# A nanobody against a RelE/ParE family toxin

The target is a type II toxin-antitoxin system RelE/ParE family toxin from Micrococcales.

Target sequence: MTSEHAEHPEAGAELFAAAERLEEAQPGLGHALFAAVREAISAIERYPDAWPPLTGWEREPVVRAKGTTRFPFRVIYVVNEGVPVILAYAHERQRPGYWRRRYDGILGR

Starting nanobody (VHH), numbered sequentially along its chain: EVQLVESGGGLVQAGGSLRLSCVASGIDLSAWYTAWYRQPPGNERDWVATIYDDYTLYADSVKGRFTVSRDNAKNTLYLQMNSLEPEDTATYYCWDSAKKIWGQGTLVTVSS

The predicted pose of the binder on its target:
Amino acid sequence: MTSEHAEHPEAGAELFAAAERLEEAQPGLGHALFAAVREAISAIERYPDAWPPLTGWEREPVVRAKGTTRFPFRVIYVVNEGVPVILAYAHERQRPGYWRRRYDGILGR
Amino acid sequence: EVQLVESGGGLVQAGGSLRLSCVASGIDLSAWYTAWYRQPPGNERDWVATIYDDYTLYADSVKGRFTVSRDNAKNTLYLQMNSLEPEDTATYYCWDSAKKIWGQGTLVTVSS
């Protein structure tokens, strides 16, 4: 009934903002970003432990990333109680770890 | 028994309005984003509108005329289509991104 992933509200907001900017730049491109992210999330849902841990992140539970096709975005997530929780849809130019407070908020830390 | 069922299509005069519905069973439409697409006769399926939470995104060709909405209590996606033009003639499909499934489609014909 429910989705096999969860998503931090700030991650959802930033994905929408990115899609809106891309759609303004070129018709159809914002929707294409949603589609690319959906495919990355499907891979995460199917194989939640298969994607690389973030380099330099040494806290448990480990934070992982899955790249999107066509777009310079990665889906940043943590597996919490068997469920992938998306922390960010990070553009490659974003400062590493800008989503740290989201991680702390998910885990009650 | 997971399915999406569109309804509300039909024949309408140019300048008119229609409201499409997509009722989901066996899945939760609020799990992630959902979208409307359309396939004009003899053409490829084109994206129309996307809704995620309170956020909406529209194709340029329908912006300002169409409104997508979702009623989570009824597990139903809507498309309000106003100021219809003959170029809006198509089979309209809903799509659920969480389960990656399509509905069967509902035909909209706009006559001049």

Every structure here is computed, and every binding outcome is a prediction drawn from a modeled interface rather than a measurement.

## The CDR1 and CDR2 loops

With I27T in the binder's CDR1, predicted affinity for the target is about the same. Neither the starting design nor this smaller, more polar variant can be placed reliably on the target, so there are no contacts to compare. The start remains the running best.

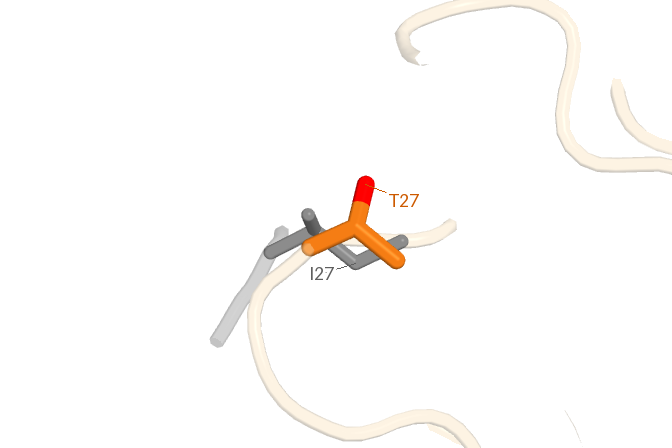
I27T, with the old side chain gray and the new one orange; target residues, blue in other close-ups, are too distant to appear. Each close-up shows one of several predicted models, with close polar atoms joined by dashes; the text follows the consensus of the predictions, so the two can differ.

If the binder is given Y33R, it is predicted to bind worse. An aromatic ring in CDR1 becomes a flexible, positively charged chain, but neither version has a dependable pose that would explain the loss.

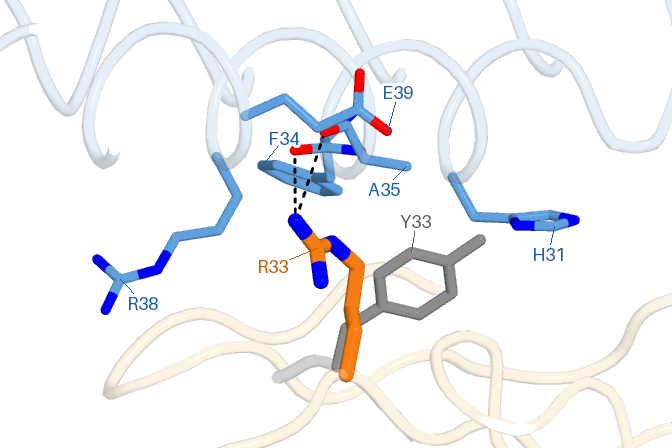
Y33R near target H31, F34, A35, R38 and E39, with the old binder laid onto the new pose.

The model indicates that Y52W, in CDR2, weakens the interface. Tryptophan keeps the aromatic character while adding bulk and dropping the hydroxyl. The binder's placement stays uncertain.

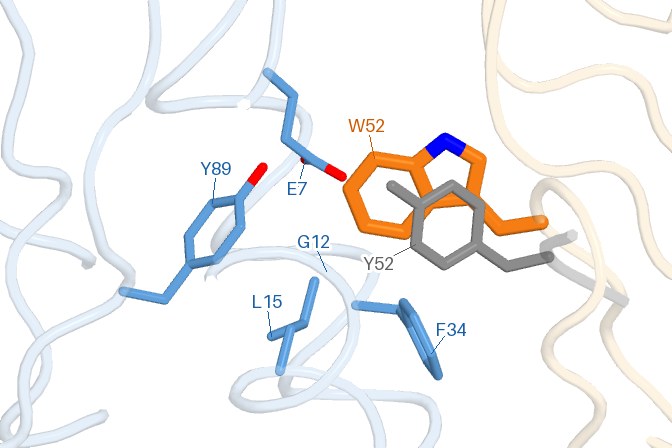
Y52W among target E7, G12, L15, F34 and Y89.

Against the running best, the variant combining Y52V and L57I ranks lower for predicted binding. Both CDR2 substitutions introduce branching next to the backbone, and with the pose unresolved, the loss cannot be assigned to either.

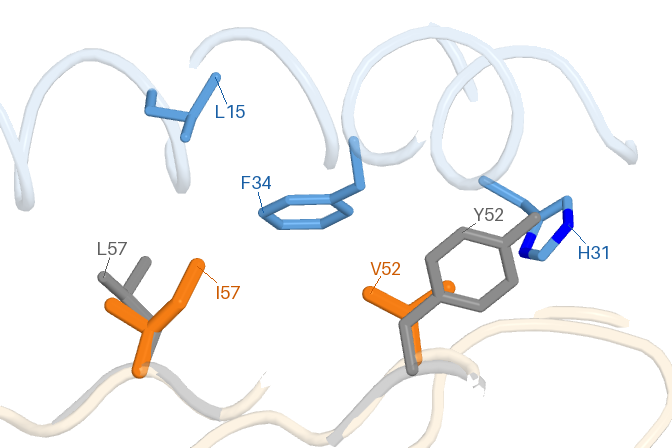
Y52V and L57I near target L15, H31 and F34, with the old binder superimposed on the new pose.

With Y52I alone, predicted affinity worsens. No contacts can be trusted, but the result suggests that hydrophobicity by itself does not replace what tyrosine offers.

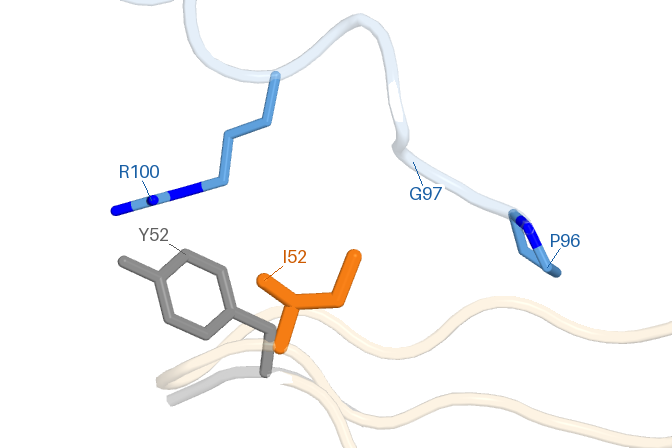
Y52I near target P96, G97 and R100, with the old binder laid onto the new pose.

Given Y52N, the binder is again expected to bind worse. Asparagine can form hydrogen bonds but lacks the ring and its reach. Although the pose is still unsettled, polarity by itself seems insufficient too.

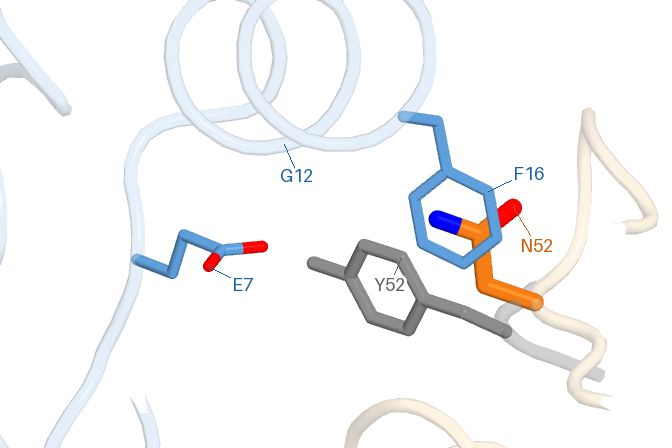
Y52N beside target E7, G12 and F16.

In the model, I27L leaves binding essentially unchanged. Like threonine, leucine yields no definite pose, and this CDR1 position appears indifferent to either exchange. The substitution is not kept.

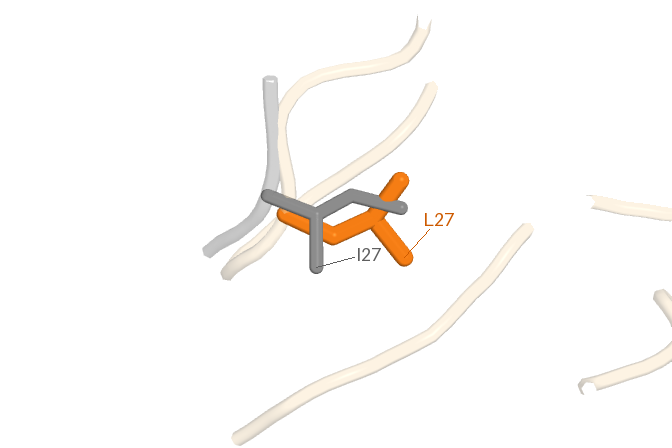
I27L, with no target residue close enough to be drawn.

Compared with the running best, the A35L variant ranks lower for predicted binding. A methyl group at the end of CDR1 becomes a much larger side chain. Crowding is possible, but there is no reliable complex to confirm it.

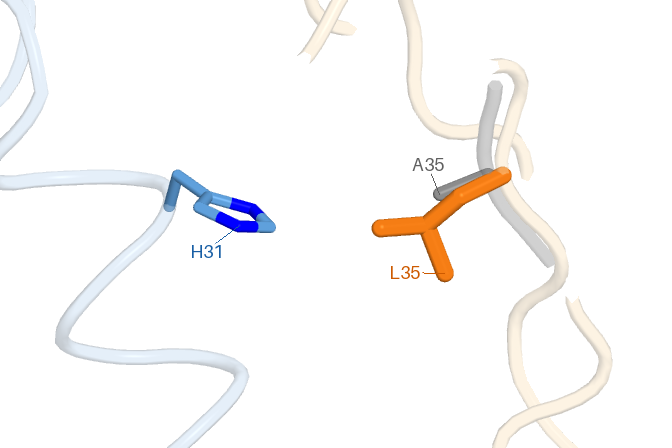
A35L beside target H31.

With L57E, computed affinity falls. A hydrophobic CDR2 side chain becomes a carboxylate, which is costly to bury, though the uncertain placement leaves that explanation tentative. The starting design is still the running best.

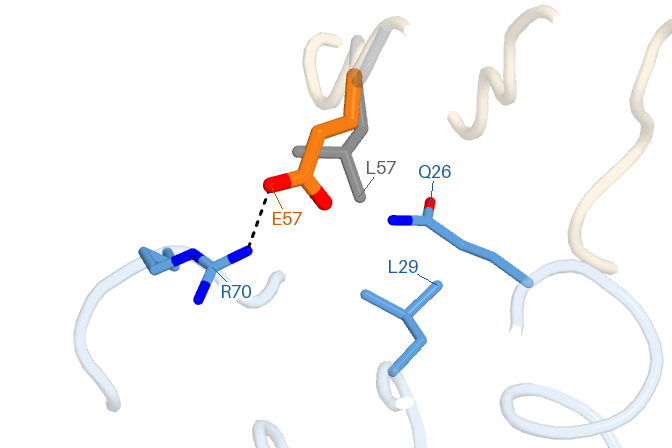
L57E near target Q26, L29 and R70, with the old binder superimposed on the new pose.

If the binder receives D28E and T34M together, it is predicted to bind better, and this variant becomes the running best. The nanobody now takes up a well-defined pose, yet neither of its new CDR1 residues, E28 and M34, touches the target consistently. The benefit may be indirect, perhaps through the shape of the loop, and the two substitutions cannot be credited separately.

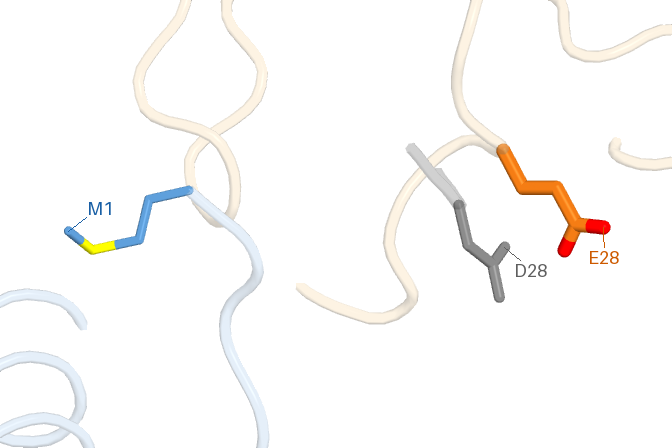
D28E with target M1.

## Around target E7 and F34

The model indicates that Y52R greatly weakens the interface. In the running best, binder Y52 hydrogen-bonds to target E7 and rests against target G12 and F34. With arginine, the defined pose is lost. A charge complementary to E7 is apparently no substitute for a flat ring tipped with a hydroxyl, a reading that also fits the earlier replacements at this position.

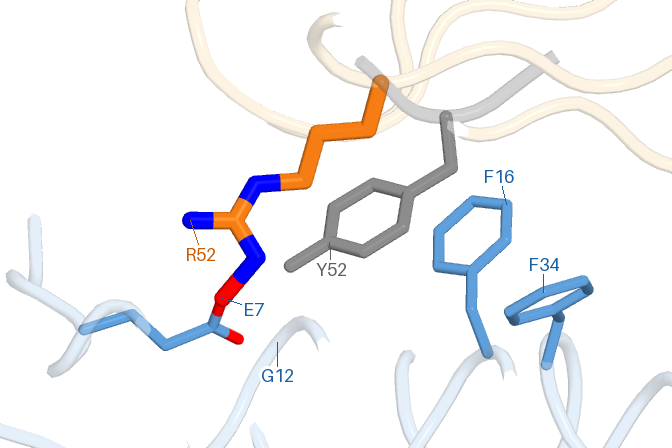
Y52R among target E7, G12, F16 and F34.

Set against the running best, the variant with Y52H and S97K ranks far lower for predicted binding. Histidine may be too short to reproduce the tyrosine's bond to target E7. In CDR3, S97 lies against target R38, where lysine would bring like charges together. The variant has no reliable placement, and either substitution or both could be responsible.

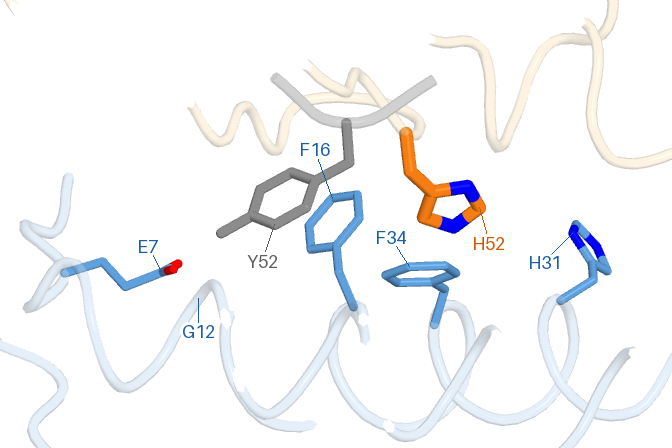
Y52H among target E7, G12, F16, H31 and F34.

With W32E and Y55L, predicted affinity drops sharply. Before the change, binder W32 hydrogen-bonds to target H5 and E7 and nestles among target H5, L15, F34, V37, R38, I41 and Y89, while binder Y55 covers target A13 and F16. Afterward, no convincing pose remains. Glutamate probably suits this largely hydrophobic pocket poorly, especially beside the acidic E7, but its effect is not separated from that of removing the Y55 ring.

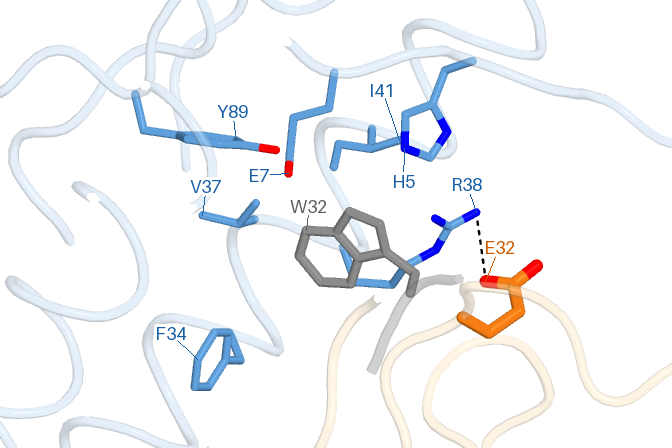
W32E among target H5, E7, F34, V37, R38, I41 and Y89.

## Around target R38 and F16

Given A98T in CDR3, the binder is expected to bind far better, and the substitution joins the running best. Alanine only grazes target R38, whereas threonine, which brings a hydroxyl, forms a hydrogen bond with it. Elsewhere, binder Y52 gains packing against target E7 and L15, while binder L57 loses contact with target F16. The gain plausibly reflects both the new bond and a small resettling of the interface.

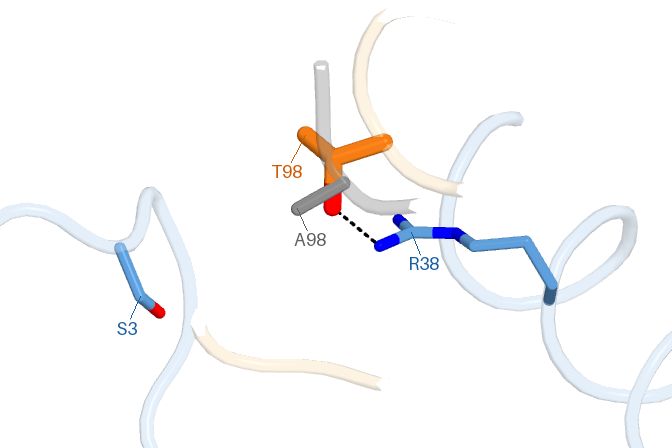
A98T with target S3 and R38.

In the model, Y55K together with K99R weakens the interface. Binder Y55 lies across target A13 and F16, but lysine retains only the contact with F16. Binder Y52 also loses its packing against target E7 and L15, although binder L57 picks up target E20. Binder position 99 makes no lasting contact as either lysine or arginine, so loss of the ring at 55 is the likelier cause, though it is not tested alone.

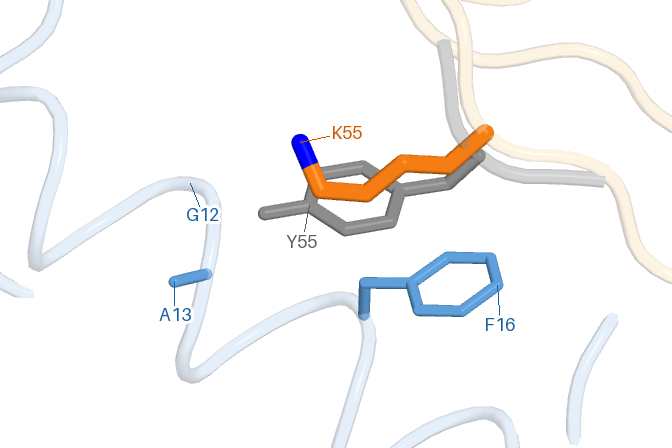
Y55K beside target G12, A13 and F16.

Relative to the running best, the variant with S97Y and T98G ranks far lower for predicted binding. Both original residues engage target R38, the serine by packing and the threonine by a hydrogen bond, and without them the binder's position becomes uncertain. Tyrosine may crowd the arginine, while glycine removes the hydroxyl and may loosen CDR3. Their separate shares are unknown.

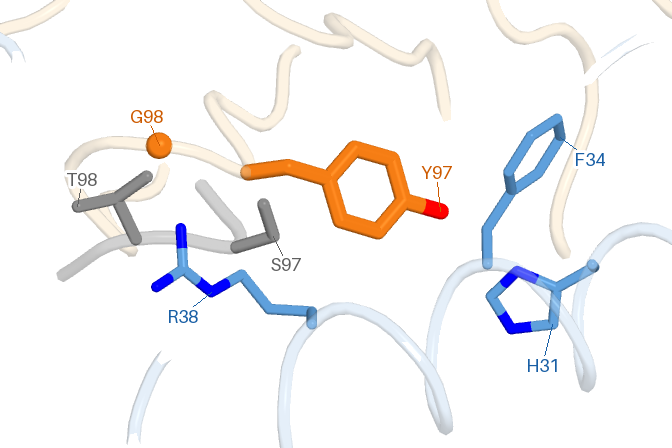
S97Y and T98G near target H31, F34 and R38.

## CDR2 along the target helices

With L57F, computed affinity falls steeply. Binder L57 fits against target E23, G30 and F34, all in helices, whereas the phenylalanine variant has no dependable pose. The space beside the target glycine may accommodate a leucine but not a larger, rigid ring.

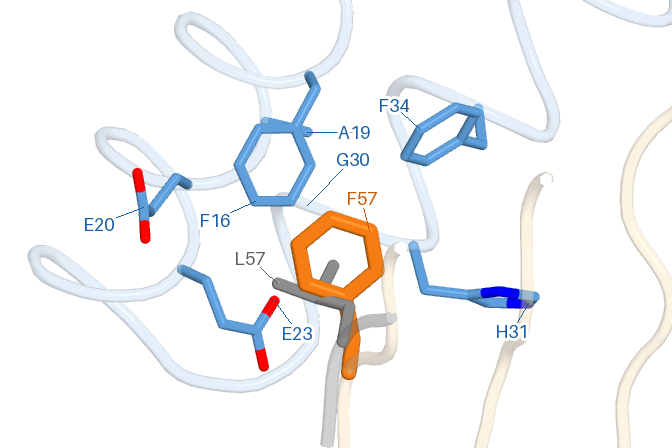
L57F among target F16, A19, E20, E23, G30, H31 and F34.

If the binder is instead given L57I, it is predicted to bind far worse. Isoleucine keeps target G30 and F34 but trades target E23 for F16 and H31. Farther away, the hydrogen bonds from binder W32 to target E7 and from binder T98 to target R38 disappear, as does the packing of binder Y52 against E7. Because leucine and isoleucine are isomers, shape is the probable cause: moving the branch point may shift the whole binder.

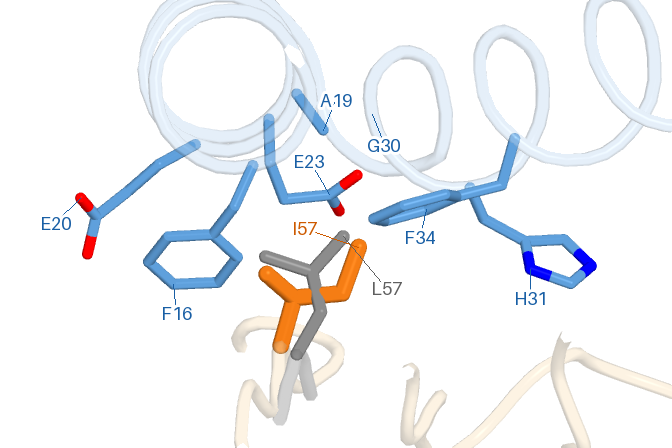
L57I among target F16, A19, E20, E23, G30, H31 and F34.

The model indicates that T56S strengthens the interface, and the substitution is carried forward. Threonine and serine both merely brush target F16, so the contacts do not explain the gain. Removing a methyl group might let CDR2 settle more easily between binder Y55 and L57.

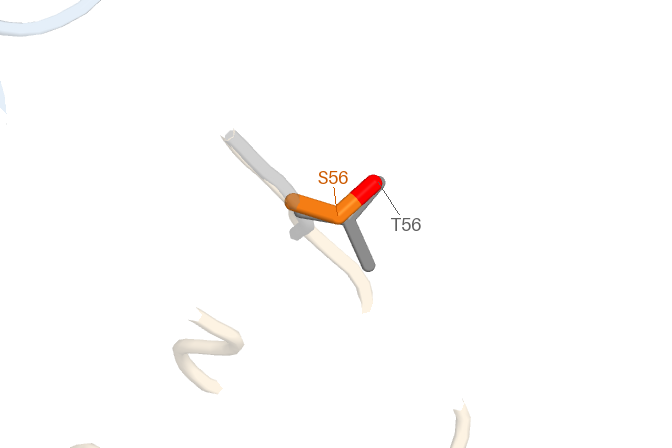
T56S, with no target residue close enough to be drawn.

## The interface as a whole

The best design overall carries D28E, T34M, T56S and A98T. It ranks far above the start for predicted binding, and its interface is modeled with confidence.

Final sequence: EVQLVESGGGLVQAGGSLRLSCVASGIELSAWYMAWYRQPPGNERDWVATIYDDYSLYADSVKGRFTVSRDNAKNTLYLQMNSLEPEDTATYYCWDSTKKIWGQGTLVTVSS

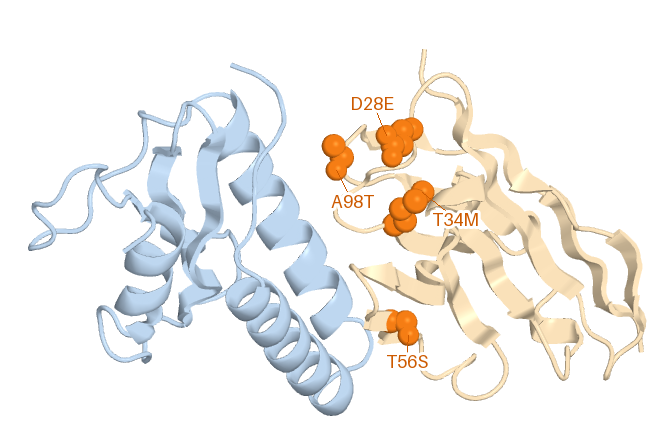
The final complex, with the target pale blue, the binder pale orange and the side chains that differ from the start as orange spheres.

The predictions favor a binder that surrounds target F34 with aromatic and aliphatic side chains. Binder W32 fills the pocket lined by target L15, F34, V37 and I41, and both it and binder Y52 hydrogen-bond to target E7. Binder Y33 lies along target H31, F34, A35 and R38, binder Y55 covers target A13 and F16, and binder L57 fits against target E23, G30 and F34.

Polar contacts complete the site. Binder Y37, W47 and T50 hydrogen-bond to target H31, and binder K100 forms a salt bridge with target E39, although no variant tests these positions. At target R38, the model prefers small hydroxyl-bearing residues: serine at binder position 97 and threonine at 98. It also favors serine at 56 and the pairing of E28 with M34, for reasons that direct contacts do not reveal.

The predictions argue against replacing binder Y52, putting arginine at 33, enlarging binder A35 to leucine, or changing the size, branching or charge of L57. On the less direct evidence of paired substitutions, they also disfavor removing the rings at 32 and 55, placing a bulky or positive side chain at 97, and reducing 98 to glycine.